Client: The target is a small CPxCG-related zinc finger protein from Halobacteriales: MDSDGDSDDGDTVNQIPRQAVECGVVECPLCGRQFADVDEVLVTFGTGEATPSTADAVECHVCGGVTFIGSG

The starting binder is an antibody Fv, numbered sequentially along each chain: VH: DVQLQESGPSLVKPSQTLSLTCSVTGDYDPDEWLSWIRKFPGNRLEYMGYVDGDGDADYNPSLKSRISITRDTSKNQYYLDLNSVTTEDTATYYCANGNGVYWGQGTLVTVSA VL: DIVLTQSPATLSVTPGNSVSLSCRASQSIREALHWYQQKSHESPRLLIKYASILMSGIPSRFRGRGRGTRFRLSINSVETEDFGMYFCQQALQLLRTFGGGTKLEIK

Modelled complex:
């Protein structure tokens, strides 16, 4: 595919399935920290409340890394 | 709140090792990663590397042959060693927490004969 | 490696006018871009995380937008305390990188 655009890249290290977030068992793929309460690490890039069904990413409080939530 | 403070010599001679300490006080998570960043006289910032909660580090490839970042959890201190310095290493050095919200005040290190 | 290119290098503005600063990434970093402000003799301050999320205590005249490879920081009605250096930082990888900076100065 000849793409110069912002397609999702192949870096799956920074991505977790939404189903994992909705089940509340998430491990940071960058540093390995398991989140005790996933609701406290959810990020949305737009407006609105971040919930396991709506969030765009999680932010690890230990390493400062971001992990995007995929369709899974 | 978390407070970070850099300390160490302000003048280092070429070919010597620059050694700095970052002291952390306040309500911080000891597993939280810590980063070192420096600002050159031309206002360019360079991310130097980090150390994780287990004491393992990763470094900017441009520095990897001569940098070491370590920690002492019993003292709440983190260390930067930069070997074989030249005048190009003159900069203000900062420590910052993993998410970049808390920074030390910075310490200017001049490398001069 | 991910390279961030900021433009312009210097931006001169009369207070009260609005400005826009550019940051371009060499490859997609999705929304993982932060903006820092650094005034003379101060440490960097995180203004905006993830391209568009304004940090607590930062005035609403600051706005970030973009994703992928092209990002902008806007300051609506620049005030005198806004002058200084502005840096973008990619946060996709744990080893961060910074852009070269834009100096915002009084015209």
């Amino acid at each position: 595919m000849d793409s110069d655009g912002d397609s999702d890249d192949g870096d799956t290290v920074n991505q977790i399935p939404r189903q994992a977030v909705e089940c509340g068992v998430v491990e940071c793929p960058l540093c390995g920290r398991q989140f005790a309460d996933v609701d406290e690490v959810l990020v949305t890039f737009g407006t609105g409340e971040a919930t396991p069904s709506t969030a765009d990413a999680v932010e690890c409080h230990v390493c400062g890394g971001v992990t995007f939530i995929g369709s899974g | 709140d978390v407070q970070l403070q850099e300390s160490g010599p302000s003048l280092v001679k070429p070919s010597q090792t620059l050694s700095l300490t970052c002291s952390v006080t306040g309500d911080y998570d000891p597993d939280e990663w810590l980063s070192w960043i420096r600002k050159f006289p031309g206002n360019r910032l360079e991310y130097m590397g980090y150390v994780d909660g287990d004491g393992d580090a990763d470094y900017n490839p441009s520095l990897k042959s001569r940098i070491s970042i370590t920690r002492d959890t019993s003292k709440n201190q983190y260390y930067l060693d930069l070997n074989s310095v030249t005048t190009e290493d003159t900069a203000t050095y900062y420590c910052a927490n993993g998410n970049g919200v808390y920074w030390g005040q910075g310490t200017l290190v001049t490398v001069s004969a | 490696d991910i390279v961030l290119t900021q433009s312009p290098a210097t931006l001169s503005v009369t207070p009260g006018n609005s400005v826009s600063l550019s940051c371009r990434a060499s490859q997609s970093i999705r929304e993982a871009l932060h903006w820092y402000q650094q005034k003379s003799h101060e440490s960097p301050r995180l203004l905006i995380k993830y391209a568009s999320i304004l940090m607590s205590g930062i005035p609403s005249r600051f706005r970030g937008r973009g994703r992928g490879t092209r990002f902008r920081l806007s300051i609506n009605s620049v005030e005198t305390e806004d002058f200084g250096m502005y840096f973008c930082q990619q946060a996709l990888q744990l080893l961060r990188t910074f852009g070269g900076g834009t100096k915002l100065e009084i015209k």

How does it sit on the target?

Consultant: Every structure and binding outcome here is computed, not measured. VH Trp33 rests against target Cys31, Val62 and Cys63, while VH Asp31 forms a salt bridge with target Arg33. VL Tyr50 covers target Val43, Phe45, Glu59 and Val66, with VL Lys49 pairing with that glutamate. VL Arg30 meets target Phe68, VL Glu31 meets Phe45, and VL Leu94 meets Leu30 and Cys63. VL Ser52 and Arg96 hydrogen-bond to the target backbone at Phe45 and Gly64, respectively. This design is our reference until a swap outranks it.

Client: The first round is VL Tyr50Val. Besides covering its patch, the tyrosine hydrogen-bonds to target Glu59. What happens?

Consultant: The swap is predicted to be neutral, so the reference stays. Valine keeps target Phe45 and Val66 but loses Val43 and Glu59. New contacts elsewhere may compensate: VL Ala32 meets target Phe68, and VL Arg96 bonds to the backbone of target Cys63.

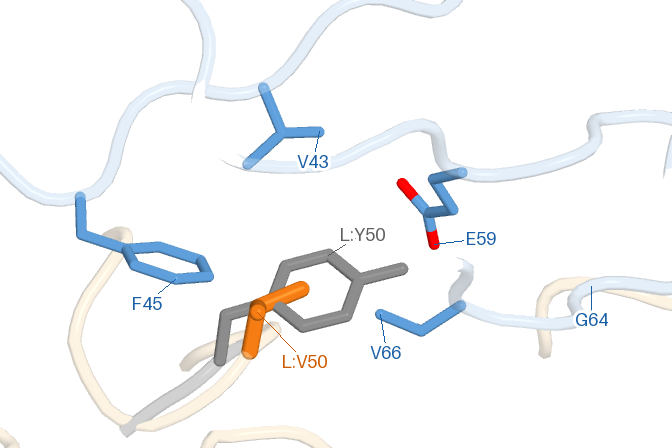
VL Tyr50Val, with the old side chain gray, the new one orange, and target Val43, Phe45, Glu59 and Val66 blue. Dashes in these pictures mark polar contacts in a single prediction; some don't hold up in repeat predictions, and the text doesn't count them.

Client: What about VL Tyr50Phe, removing just the hydroxyl that bonds to target Glu59?

Consultant: It ranks about level and is not kept. Phenylalanine covers the same target residues, and VL Arg96 again gains the bond to target Cys63. The hydroxyl therefore looks dispensable.

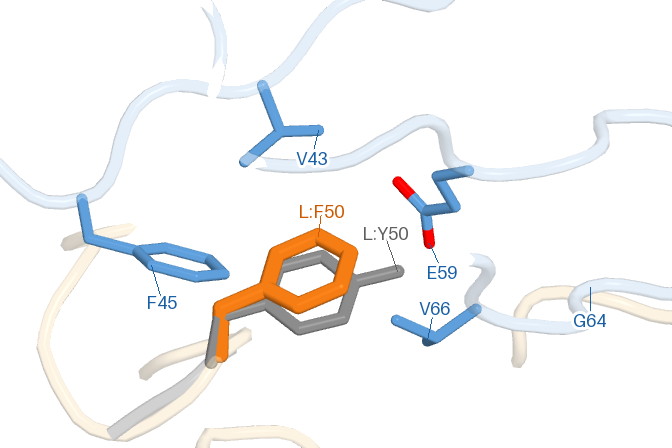
VL Tyr50Phe beside target Val43, Phe45, Glu59 and Val66.

Client: VL Leu94, in CDR-L3, lies against target Leu30 and Cys63. How does Leu94Tyr fare?

Consultant: It is predicted to bind worse. No reliable pose emerges, so I can only infer that a long aromatic side chain fits this spot less well than leucine.

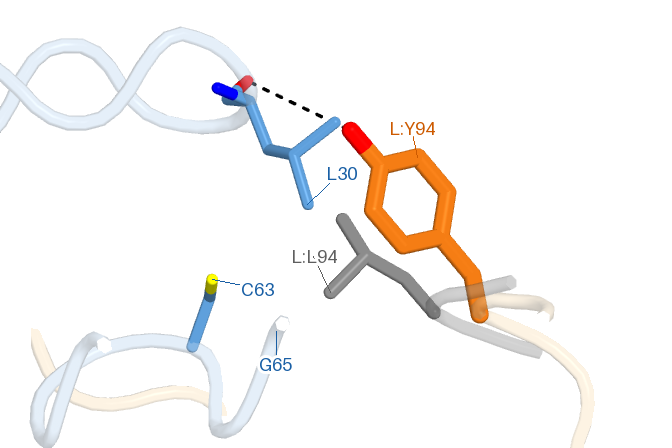
VL Leu94Tyr with target Leu30, Cys63 and Gly65.

Client: VL Tyr50Asp puts an acid where the ring meets target Val43, Phase45, Glu59 and Val66. What is the prediction?

Consultant: It ranks far lower, and its placement is uncertain. A negative charge is probably costly among nonpolar side chains, where it must shed water, and target Glu59 may repel it too.

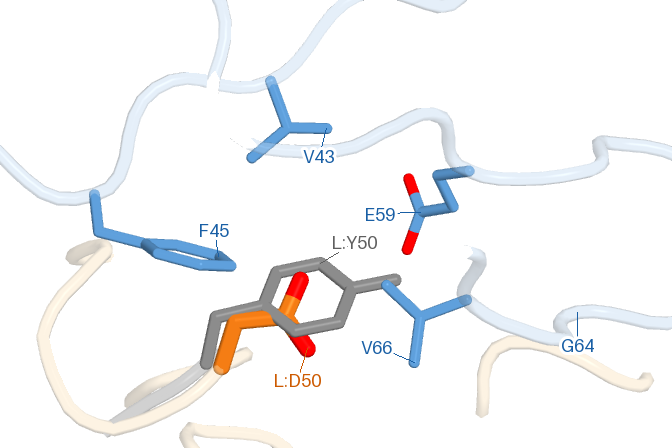
VL Tyr50Asp laid onto the reference pose, with target Val43, Phe45, Glu59 and Val66.

Client: And VL Leu94Val, shortening the side chain that touches target Leu30 and Cys63?

Consultant: This is predicted to be deleterious, with no dependable pose to inspect. Since both the smaller valine and the larger tyrosine lose ground, leucine's particular reach and shape seem to matter.

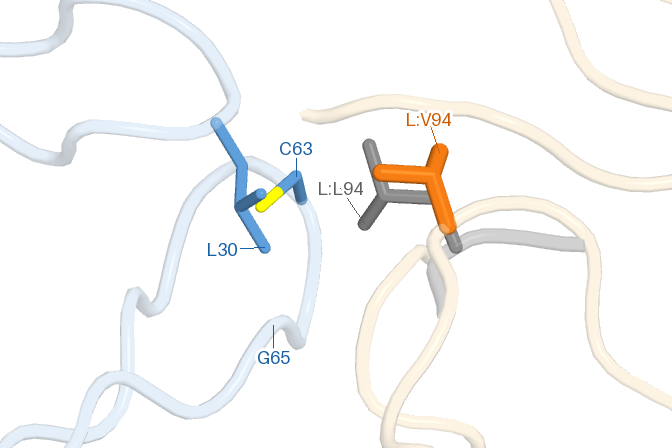
VL Leu94Val near target Leu30, Cys63 and Gly65.

Client: VL Glu31, in CDR-L1, leans on target Phe45. What does Glu31Tyr do?

Consultant: The variant is predicted to bind far worse. Pairing aromatic rings sounds attractive, but no trustworthy arrangement appears. The ring may be too bulky, or the glutamate's charge may be missed.

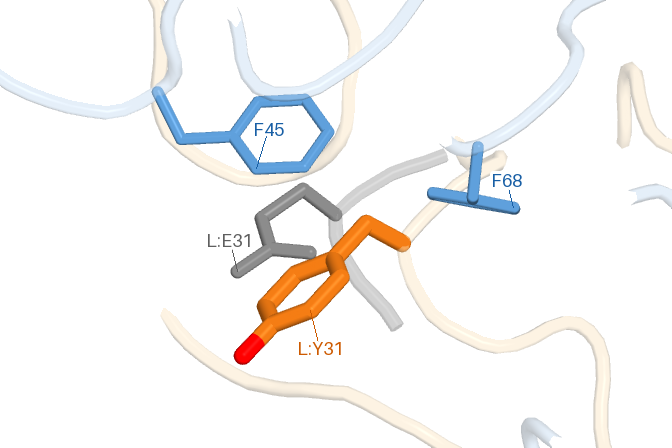
VL Glu31Tyr with target Phe45 and Phe68.

Client: How about VL Glu31Pro, at that same contact with target Phe45?

Consultant: It also ranks far lower, without a settled pose. Proline restricts the backbone and could distort the loop, though losing glutamate may be the problem common to both swaps.

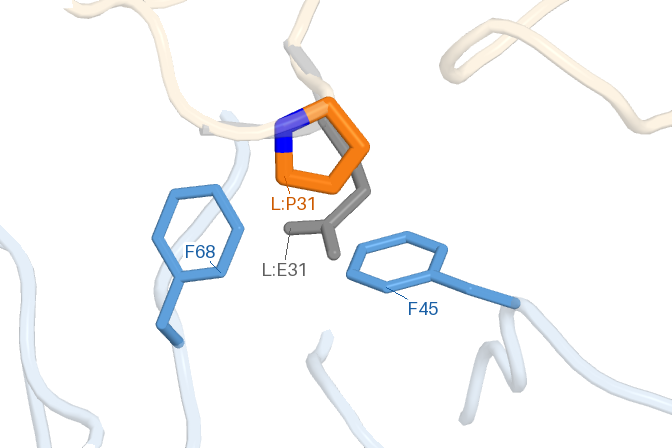
VL Glu31Pro beside target Phe45 and Phe68.

Client: VL Tyr50Arg brings a positive charge to the tyrosine's patch around target Phe45 and Glu59. How does it compare?

Consultant: It is predicted to be severely damaging. The pose is too uncertain to support any salt bridge with target Glu59. With valine and phenylalanine tolerated and both charges disfavored, this position appears to need nonpolar surface.

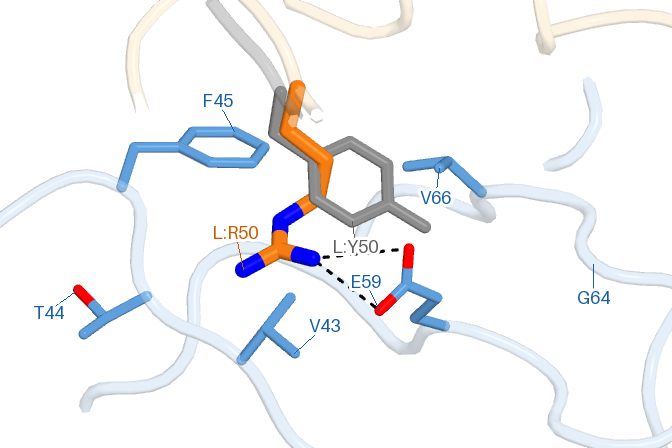
VL Tyr50Arg with target Val43, Thr44, Phe45, Glu59 and Val66.

Client: VH Trp33, in CDR-H1, touches target Cys31, Val62 and Cys63, and its backbone hydrogen-bonds to that of Val62. What comes of Trp33Tyr?

Consultant: It is predicted to bind better and becomes the reference. Tyrosine keeps the same partners and backbone bond, so the contacts don't explain the gain. Perhaps the smaller ring settles more easily against the target's cysteine-bearing loops.

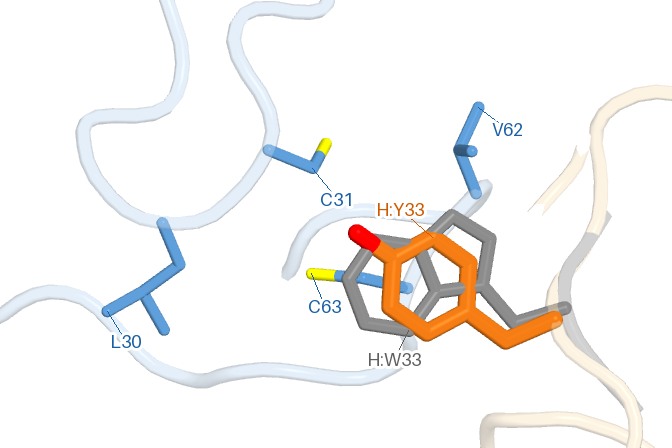
VH Trp33Tyr against target Leu30, Cys31, Val62 and Cys63.

Client: In this reference, VL Leu92 touches target Phe68 and uses its backbone to hydrogen-bond to target Asn14. What about Leu92Tyr?

Consultant: That ranks far lower, so leucine stays. Both contacts survive, and VL Arg96 even adds a bond to the backbone of target Cys63. None of this accounts for the drop; strain from a larger side chain in CDR-L3 is only a guess.

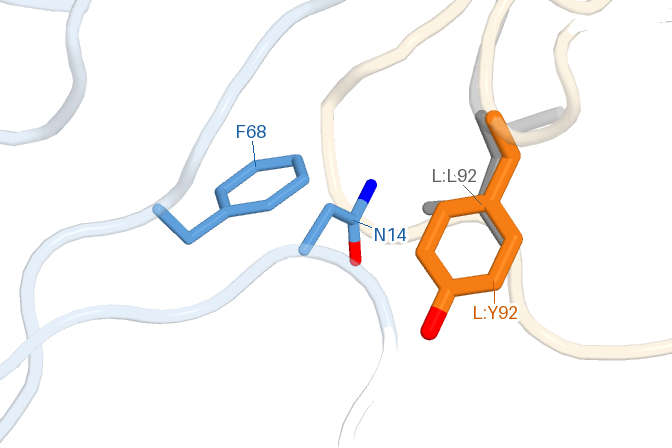
VL Leu92Tyr with target Asn14 and Phe68.

Client: Its neighbor VL Gln93 has no consistent contact with the target. Does Gln93Lys matter?

Consultant: It is predicted to be tolerated, but is not carried forward. Lysine finds no lasting partner either. The bond from VL Leu92 to target Asn14 disappears, which suggests that it contributes little.

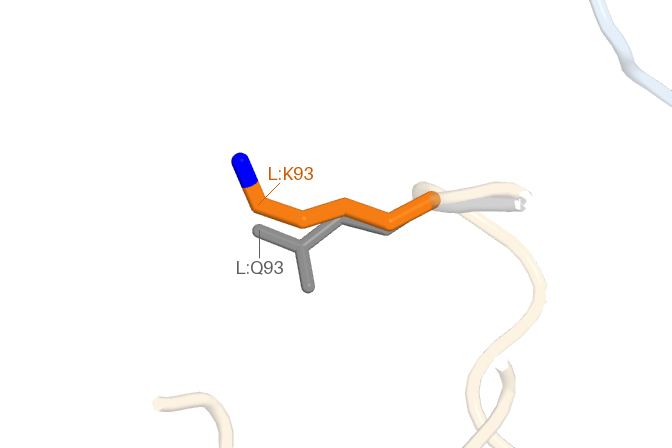
VL Gln93Lys, with no target residue near enough to draw.

Client: VH Asn99, in CDR-H3, only grazes target Gly64. How does the round with Asn99Val go?

Consultant: The ranking is essentially unchanged, and asparagine stays. Valine sits against target His61 and Gly64, while VL Leu92 loses its bond to target Asn14. Added contact need not bring a net gain.

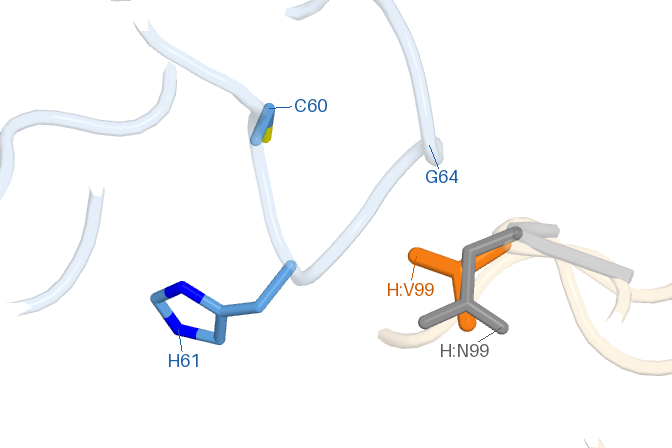
VH Asn99Val beside target Cys60, His61 and Gly64.

Client: Next door, VH Gly98 makes faint contact with target Cys63 and Gly64. What does Gly98Asn bring?

Consultant: It is predicted to be beneficial and joins VH Tyr33 in the reference. Asparagine hydrogen-bonds to the backbone of target Cys63, plausibly anchoring a spot where glycine has no side chain to offer. VH Glu32 also shifts from target Val62 to His61.

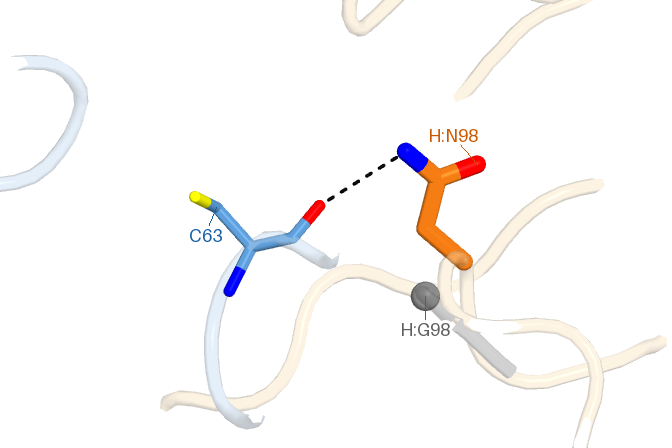
VH Gly98Asn with target Cys63.

Client: VL Arg96 hydrogen-bonds from CDR-L3 to the backbone of target Gly64. And with Arg96Asn?

Consultant: Predicted binding is far worse. Asparagine makes no stable contact with the target, probably because it is too short to span the distance that arginine covers.

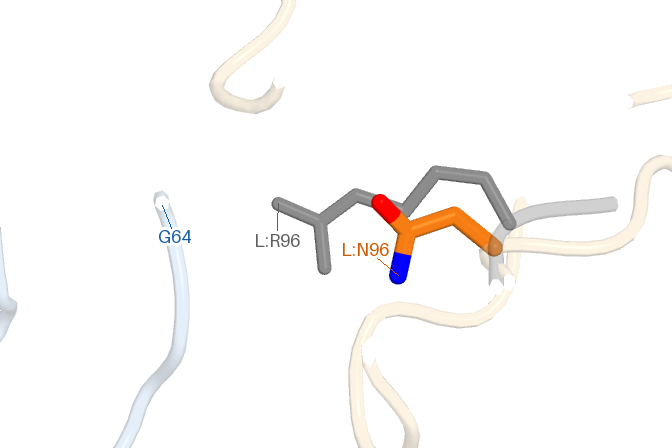
VL Arg96Asn with target Gly64.

Client: VH Glu32 now rests on target His61. What is the effect of Glu32Ser?

Consultant: It is predicted to be neutral, leaving the reference as it is. Serine just brushes target His61 and Val62, and VH Asp29 loses a hydrogen bond to that histidine. These contacts seem to be secondary.

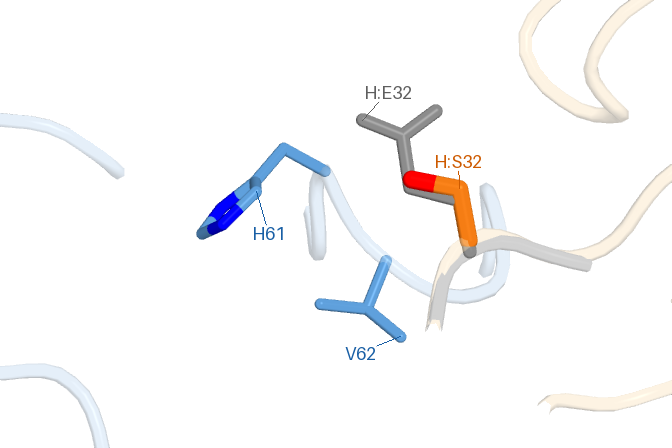
VH Glu32Ser near target His61 and Val62.

Client: VL Glu31Met replaces the glutamate on target Phe45 with a flexible, uncharged side chain. Where does it rank?

Consultant: Lower, although methionine still lies against target Phe45. The loss is milder than with tyrosine or proline against the earlier reference. All of them remove the carboxylate, so it may play a role that the contacts don't reveal.

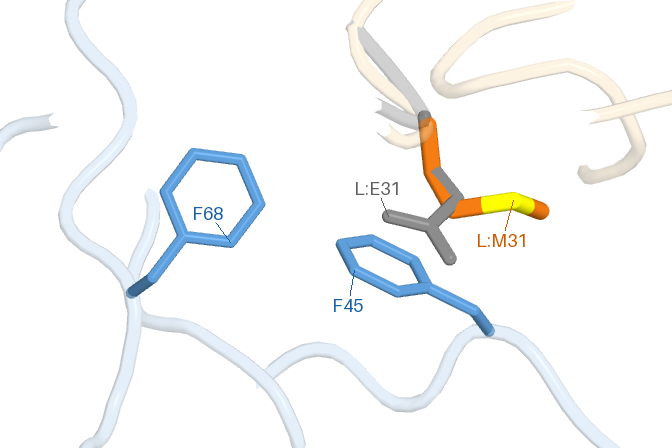
VL Glu31Met with target Phe45 and Phe68.

Client: VH Gly53, in CDR-H2, has no regular partner on the target. What about Gly53Ser?

Consultant: It ranks about the same and is not adopted. Serine only skims target Val62, so there appears to be room for a small side chain but little for it to do.

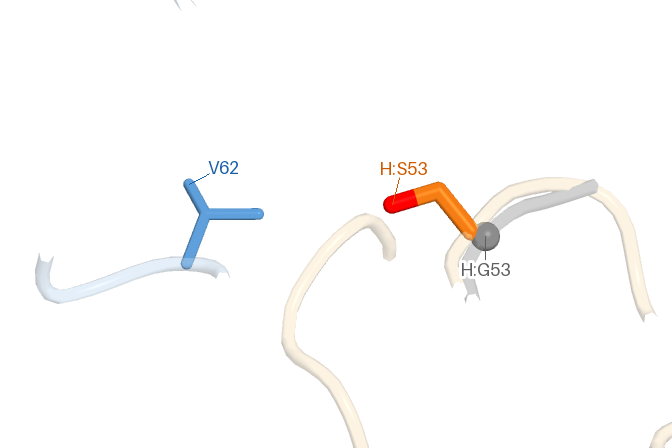
VH Gly53Ser near target Val62.

Client: VH Asn98 bonds to the backbone of target Cys63. How does Asn98Asp compare?

Consultant: It is predicted to be strongly deleterious, and no pose can be trusted, so asparagine stays. Aspartate has nearly the same shape, but its side chain is charged and cannot donate a hydrogen bond. Either difference could explain the loss.

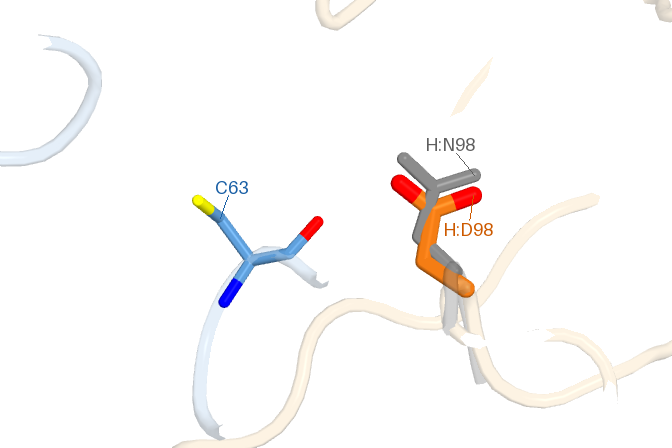
VH Asn98Asp with target Cys63.

Client: Which design comes out best overall?

Consultant: The one carrying VH Trp33Tyr and VH Gly98Asn, with VL unchanged: VH: DVQLQESGPSLVKPSQTLSLTCSVTGDYDPDEYLSWIRKFPGNRLEYMGYVDGDGDADYNPSLKSRISITRDTSKNQYYLDLNSVTTEDTATYYCANNNGVYWGQGTLVTVSA VL: DIVLTQSPATLSVTPGNSVSLSCRASQSIREALHWYQQKSHESPRLLIKYASILMSGIPSRFRGRGRGTRFRLSINSVETEDFGMYFCQQALQLLRTFGGGTKLEIK

It is predicted to bind far better than the start, though confidence in its modeled interface is only moderate.

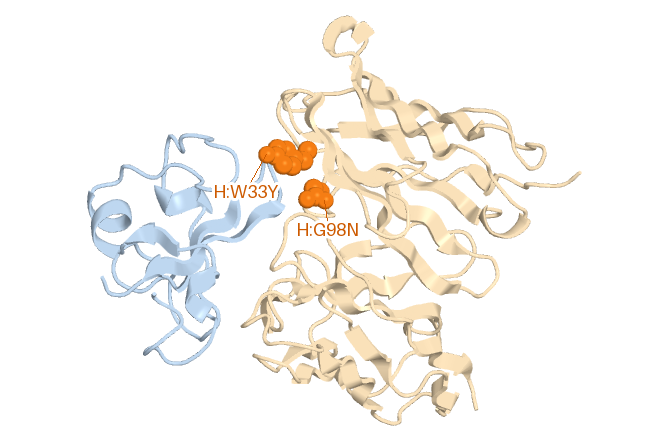
The whole final complex, with the target pale blue, the binder pale orange, and VH Tyr33 and Asn98 as orange spheres.

Client: So what does this target want from a binder?

Consultant: The predictions favor a close hold on the target's Val62 to Gly64 stretch, much of it through backbone hydrogen bonds. That means tyrosine over tryptophan at VH 33, a neutral amide at VH 98, and the long reach of arginine at VL 96. They also favor an uncharged, largely nonpolar side chain at VL 50 against target Phe45 and Val66, glutamate at VL 31, and leucines at VL 92 and 94. Salt bridges link VH Asp29 and Asp31 to target Arg33, and VL Lys49 to target Glu59, though no swap tests them.

The predictions argue against charge at VL 50, aspartate at VH 98, tyrosine at VL 92 or 94, shorter side chains at VL 94 or 96, and replacing VL Glu31. VH 32, 53 and 99 and VL 93 each tolerate the swap tried, with no predicted gain.